User: The target is the protein FliT: MKTYAELNSLLVDDYLDLLNIAKQLGDEEWKDAILQALKEEVDANHHVDSTEVRQDLWNQFEDINEQMHELLLQLKQAEHPEEKEQIIELIWGLKIDRHAITRKLETMSRASAGAHKG
The starting design is a 92-residue minibinder: ERIVVEIFKGQLVEVAESYAPPKDAEDVARHVREIERAKSLDELISAVIATIRFFFEKDGLPRERKRFARRMLRVLRLMFRSQRRLRRAAAA

Co-folded model of the target and the binder:
């Protein structure tokens, strides 16, 4: 059964990425700020409406689609094989990110169904 | 490297044009100028990190700023993936 923490995982993933960047830079001040922001986000989410989280995930899905569309237009205009290869790599990265969004939406659907049974 | 930098600059400018919160337009423009000045992938990464950090530290994080920061963060992830690939190729 998926828990409340799973419903927050998208936002946590973003903060974890920022945290890794701050560690990479050795920036303790930024690292502390990120940890504080994460703590506040977790504390605030005990009343988060699942409809709101799901809509945010769908908005992100559509944002990624728009970004991919723009990369596809750039791919059509690219003249050099190296440029084309780099654009294709970026599109693959966005497909990975979009797939992660889809998995979170599926997890929320199963968690919601399980919660209603109880 | 130079091709990758120009591709990422295009993506970052598009994020700014499409997702900048209207109330933050002047701040976004300032950060875009620094992004456009970057001459290497390292400089571009630093400029984008500064942009994300600035908007992350602004008074509150409403949905518009959160969406903007997430879009910038997504491009930054792609830049880190490209940086690792380029460094691996140079080491071989």
């Amino acid at each position: 059964m998926k828990t409340y923490a799973e419903l927050n995982s998208l936002l946590v993933d973003d903060y974890l990425d920022l945290l890794n960047i701050a560690k990479q830079l050795g920036d303790e001040e930024w690292k502390d700020a990120i940890l504080q922001a994460l703590k506040e986000e977790v504390d605030a989410n005990h009343h988060v409406d699942s409809t709101e989280v799901r809509q945010d995930l769908w908005n992100q899905f559509e944002d990624i689609n728009e970004q991919m569309h723009e990369l596809l237009l750039q791919l059509k205009q690219a003249e050099h094989p190296e440029e084309k290869e780099q654009i294709i790599e970026l599109i693959w990265g966005l497909k990975i990110d979009r797939h992660a969004i889809t998995r979170k939406l599926e997890t929320m659907s199963r968690a919601s169904a399980g919660a209603h049974k109880g | 490297e130079r091709i990758v930098v120009e591709i990422f600059k295009g993506q970052l400018v598009e994020v700014a044009e499409s997702y900048a919160p209207p109330k933050d337009a002047e701040d976004v423009a300032r950060h875009v100028r620094e992004i456009e000045r970057a001459k290497s992938l390292d400089e571009l990464i630093s400029a984008v990190i500064a942009t994300i950090r600035f908007f992350f530290e602004k008074d509150g994080l409403p949905r518009e700023r959160k969406r903007f920061a997430r879009r910038m963060l997504r491009v930054l992830r792609l830049m880190f993936r490209s940086q690792r690939r380029l460094r691996r190729a140079a080491a071989a």
What does the site look like?

Reply: It is mostly helical. FliT offers hydrophobic side chains such as L18, I21, W30, L71 and L90, among acidic ones such as D14, E41, D56 and D97. All structures and outcomes here are computed predictions, with no laboratory measurement behind them.

User: Take the start as the working design, replacing it whenever a variant does better. How does F56→N affect binding?

Reply: Unfavourably: predicted binding suffers. A binder loop trades an aromatic ring for a small polar amide. Neither design has a reliable placement on FliT, so lost hydrophobic packing is only a possible cause.

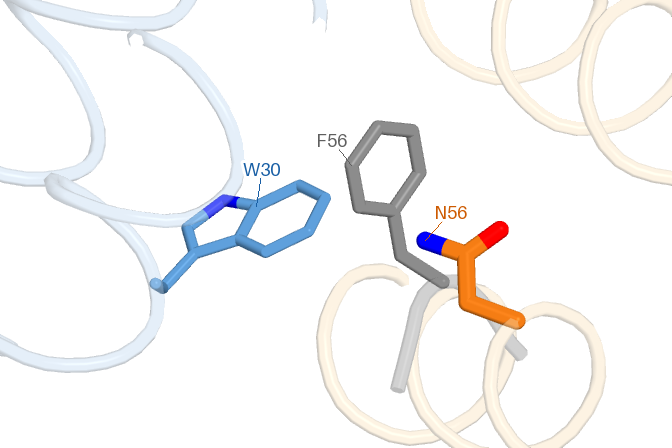
F56→N near target W30, with the old binder laid onto the new pose, the old side chain gray, the new one orange and target residues blue. Only one of the repeated predictions is pictured each time, with dashes for its possible hydrogen bonds; a bond that most other predictions lack is treated as absent in the text.

User: What happens when the binder carries R67→V and L73→P?

Reply: Binding probably deteriorates. Binder helix 4 loses a positive charge and gains a proline, which tends to break helices. The docking remains uncertain, and neither mutation can be blamed alone.

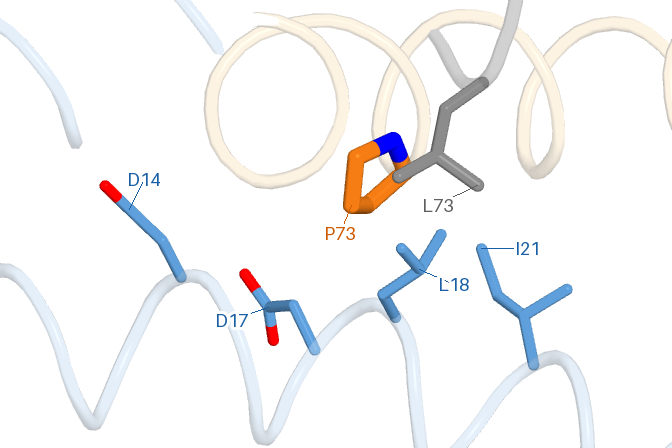
L73→P beside target D14, D17, L18 and I21.

User: Would I49→P disrupt binding?

Reply: No, predicted binding looks undisturbed, despite a proline in binder helix 3. Since neither version docks convincingly, this says little about tolerance in a well-formed interface. I49 stays.

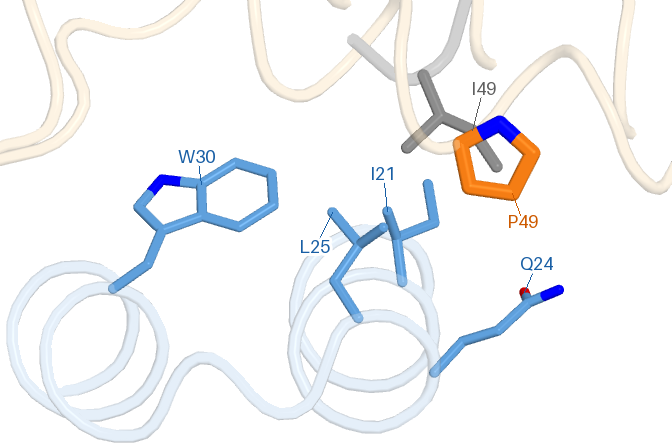
I49→P beside target I21, Q24, L25 and W30.

User: Does the variant with L73→F and L76→I lose or gain affinity?

Reply: It loses predicted affinity. Both mutations keep binder helix 4 hydrophobic while changing side-chain shape, but there are no dependable contacts to explain the loss.

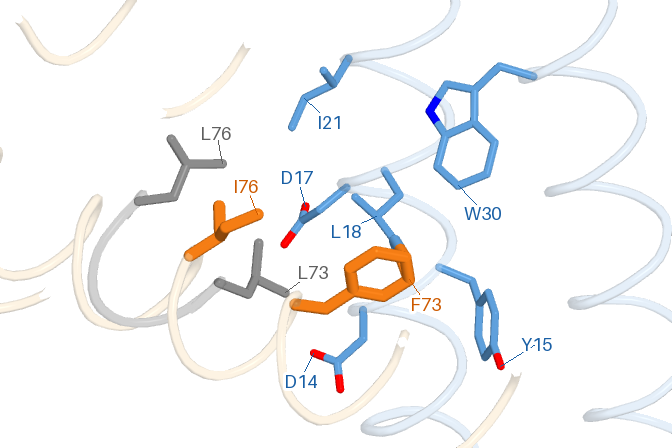
L73→F and L76→I with target residues including D14, L18, I21 and W30.

User: Is the interaction likely to be reinforced by L61→F?

Reply: No, it is predicted to stay as it is. The larger ring in this binder loop only grazes target Y15, apparently adding little. The start remains the working design.

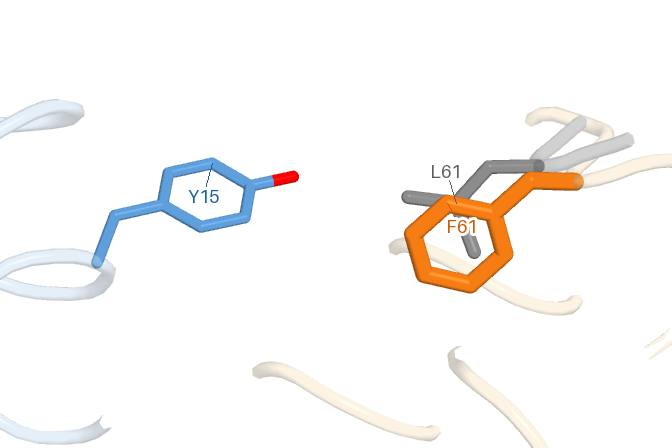
L61→F beside target Y15.

User: Characterise the effect of L78→R.

Reply: Favourable: predicted binding improves. Where the leucine version has no reliable placement, this variant settles onto FliT with R78, in binder helix 4, against target I64. A long, positive side chain plausibly suits a hydrophobic spot with acidic neighbours. L78→R enters the working design.

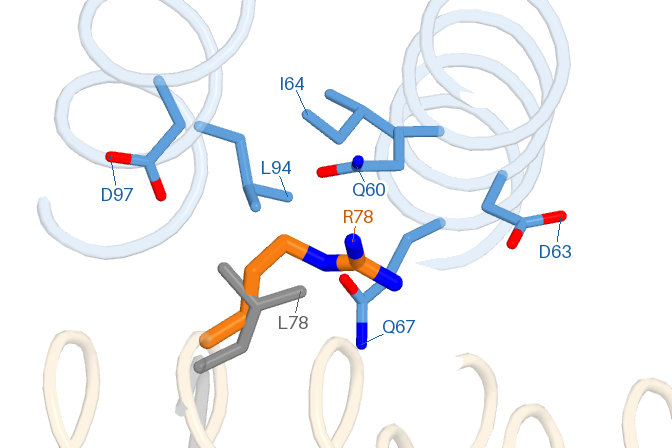
L78→R near target D63, I64 and D97, with the old binder laid onto the new pose.

User: What happens with R85→E?

Reply: Binding probably stays level. R85, in binder helix 4, rests against target G93, hydrogen-bonds to its backbone and forms a salt bridge with target D97. Glutamate gives these up and sits near the like charge of target E89. New packing of binder I7 and F8 against target L90 may compensate. R85 stays.

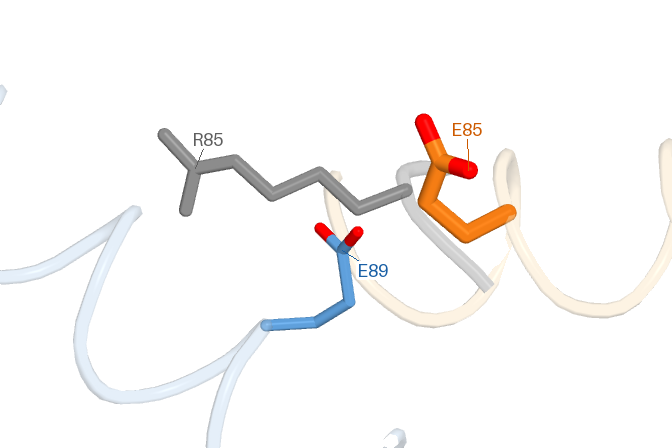
R85→E near target E89, with the old binder laid onto the new pose.

User: Would R71→H disrupt binding?

Reply: No, modelled binding looks undisturbed. R71, in binder helix 4, lies against target N59 and pairs with target D63, whereas histidine only brushes D63. That salt bridge seems dispensable, though binder helix 1 also adjusts its contacts. The mutation is not kept.

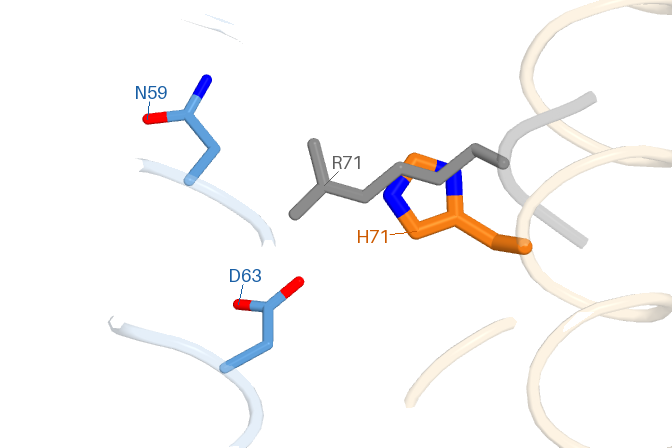
R71→H beside target N59 and D63.

User: Does Y19→Q lose or gain affinity?

Reply: Neither gain nor loss is predicted. Y19, in binder helix 1, hardly reaches target N59, and glutamine makes no lasting contact, so little seems to be at stake. Y19 stays.

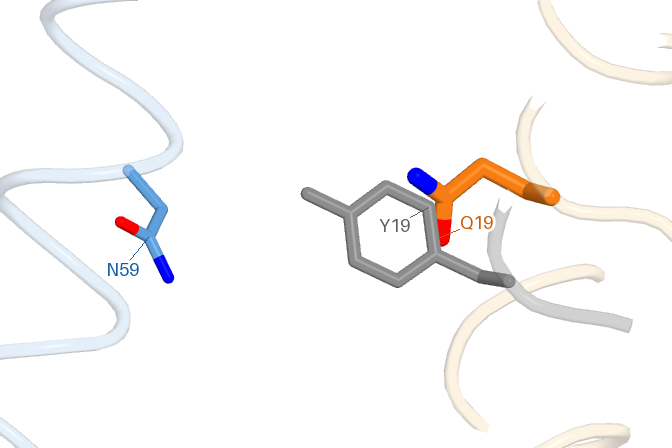
Y19→Q near target N59.

User: Are I3→H and R53→L together likely to reinforce the interaction?

Reply: No, they are predicted to undermine it severely. I3, in binder helix 1, packs against target E83 and L90. R53, in binder helix 3, lies against target W30 and forms salt bridges with target D27 and E29. With one position more polar and the other uncharged, the binder no longer docks reliably. Either mutation, or both, could be responsible.

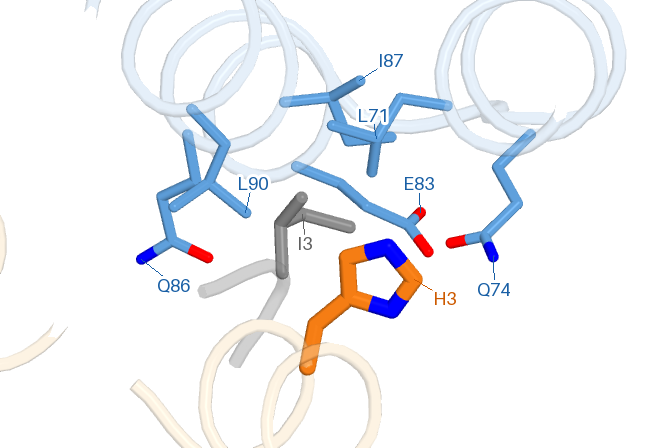
I3→H with target residues including E83, Q86 and L90.

User: Characterise the effect of L73→V.

Reply: Neutral: predicted binding is unaltered. In binder helix 4, leucine contacts target D14 and L18, while the smaller valine contacts target D17 and L18. Keeping that hydrophobic contact with L18 may be enough. The working design retains leucine.

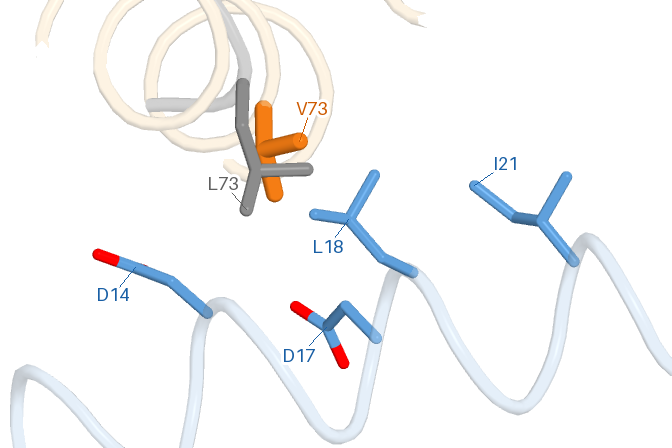
L73→V beside target D14, D17, L18 and I21.

User: What happens when the binder carries V4→A?

Reply: Binding probably deteriorates. Both residues touch target L90 from binder helix 1, but alanine offers less hydrophobic surface, which may explain the loss. Nearby, binder I7 and F8 leave target Q67 for L90. V4 stays.

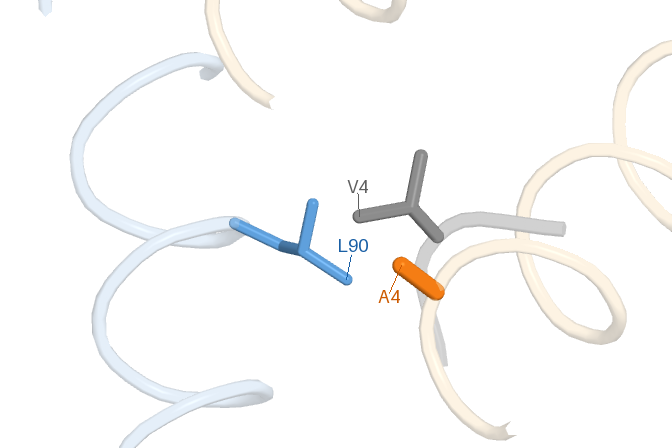
V4→A beside target L90.

User: Would L73→I disrupt binding?

Reply: Yes, predicted binding is badly disrupted. Leucine's packing against target D14 and L18 gives way to no reliable placement at all. Isoleucine branches next to the backbone, but so does the tolerated valine, so branching alone cannot explain it. Perhaps that branch and an extra carbon together fit poorly.

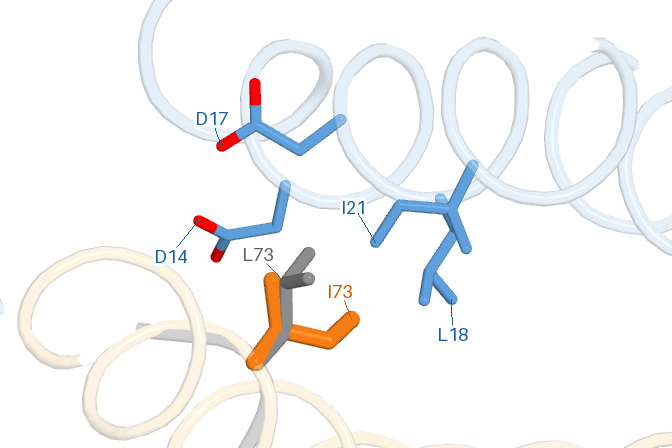
L73→I beside target D14, D17, L18 and I21.

User: Does the variant with I7→Y and R71→E lose or gain affinity?

Reply: It gains a great deal of predicted affinity. In binder helix 1, I7 lies against target Q67, E70 and L71. Tyrosine, both aromatic and polar, hydrogen-bonds to target Q67 and packs against target L71 and L90. Binder E71 gives up arginine's salt bridge to target D63 and sits near target D56, a like charge.

The binder also shifts, and the backbone of its first three residues gains hydrogen bonds to target Q86. Tyrosine's contacts look more favourable, but neither mutation is tested alone, so the credit belongs to the pair. Both enter the working design.

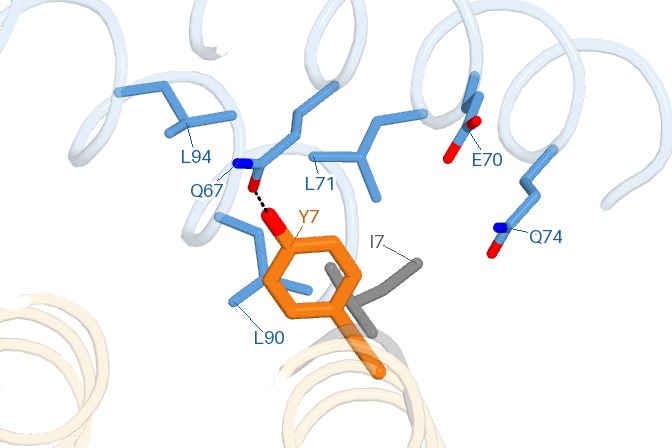
I7→Y with target residues including Q67, L71 and L90.

User: Is S18→R likely to reinforce the interaction?

Reply: No, it is expected to leave it as it is. Neither residue at this position in binder helix 1 keeps contact with FliT, so the added charge apparently finds no partner. S18 stays.

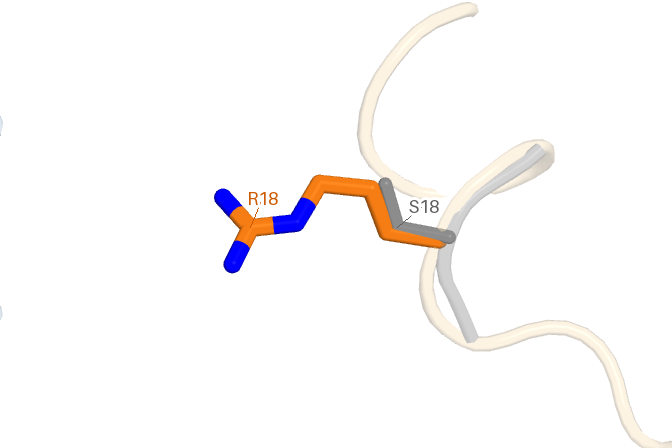
S18→R, with no target residue close enough to be drawn.

User: Characterise the effect of L73→F on its own.

Reply: Very unfavourable: predicted binding suffers greatly. The ring touches target D17 and I21 as well as leucine's partners, D14 and L18. However, binder I49 loses target I21, and binder L61 loses target L10. The extra bulk may unsettle the surrounding packing, so reaching more residues need not mean a better fit.

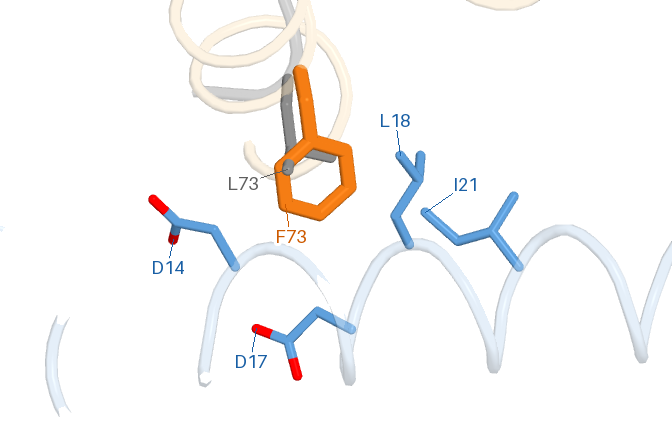
L73→F beside target D14, D17, L18 and I21.

User: What happens with E1→S?

Reply: Binding probably improves. At the binder's N-terminal tip, E1 hydrogen-bonds through its backbone to target Q86. Serine only skims Q86, and binder R2 loses its backbone bond there too, so the contacts do not explain the gain. Removing a negative charge near an acidic surface might help. E1→S joins the working design.

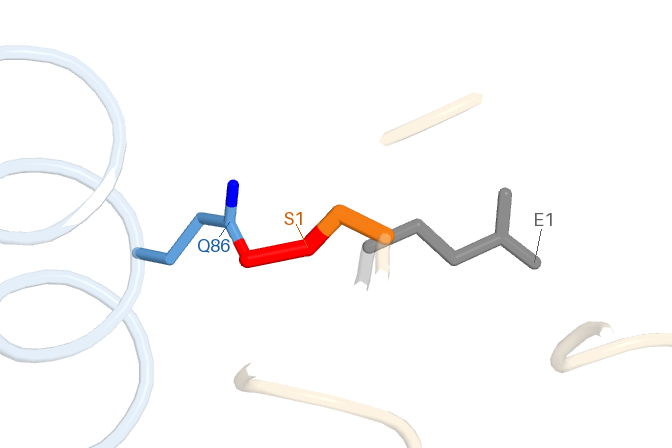
E1→S beside target Q86.

User: Would K66→F disrupt binding?

Reply: Yes, modelled binding is severely disrupted. K66, in binder helix 4, lies against target L10 and forms a salt bridge with target E41. Phenylalanine instead meets target A37 and L38, and the binder shifts, parting its I49 from target I21 and its L61 from target L10. Lysine's charge pairing may help hold the binder in position, and K66 stays.

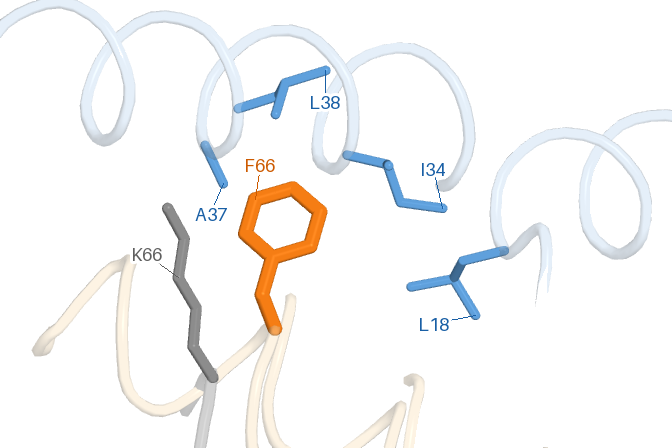
K66→F near target L18, I34, A37 and L38, with the old binder laid onto the new pose.

User: Which design is best overall, and what does FliT want from a binder?

Reply: The best carries E1→S, I7→Y, R71→E and L78→R, and its predicted binding is far better than the start's: SRIVVEYFKGQLVEVAESYAPPKDAEDVARHVREIERAKSLDELISAVIATIRFFFEKDGLPRERKRFAREMLRVLRRMFRSQRRLRRAAAA

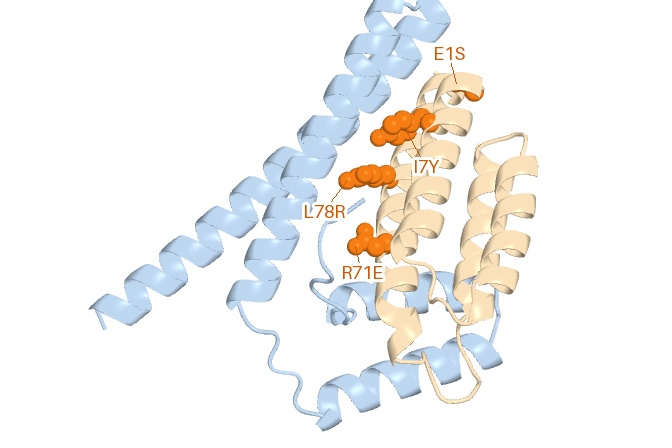
The final complex, with FliT pale blue, the binder pale orange and side chains that differ from the start as orange spheres.

The predictions favour hydrophobic packing flanked by well-placed positive charges. In binder helix 1, I3 meets target E83 and Q86, while V4, Y7 and F8 gather around target L90, and Y7 and Q11 hydrogen-bond to target Q67. Binder I49, F56, L73 and F80 cover the target's L18, I21 and W30 patch. Binder position 73 is sensitive to shape, accepting leucine or valine but faring badly with isoleucine or phenylalanine.

Around this packing, binder R53 pairs with target D27 and E29, K66 with target E41, and R67 with target E6. Binder R70, R74 and R77 engage the target's D14, D17 and D56 cluster, and binder R78 and R81 now both pair with target D97. Charge is not equally useful everywhere: binder positions 71 and 85 can do without arginine, position 18 gains nothing from it, and position 1 does better with serine than glutamate.

The predictions argue against shrinking binder V4, putting asparagine in place of F56, making K66 aromatic, or giving up I3 and R53 together.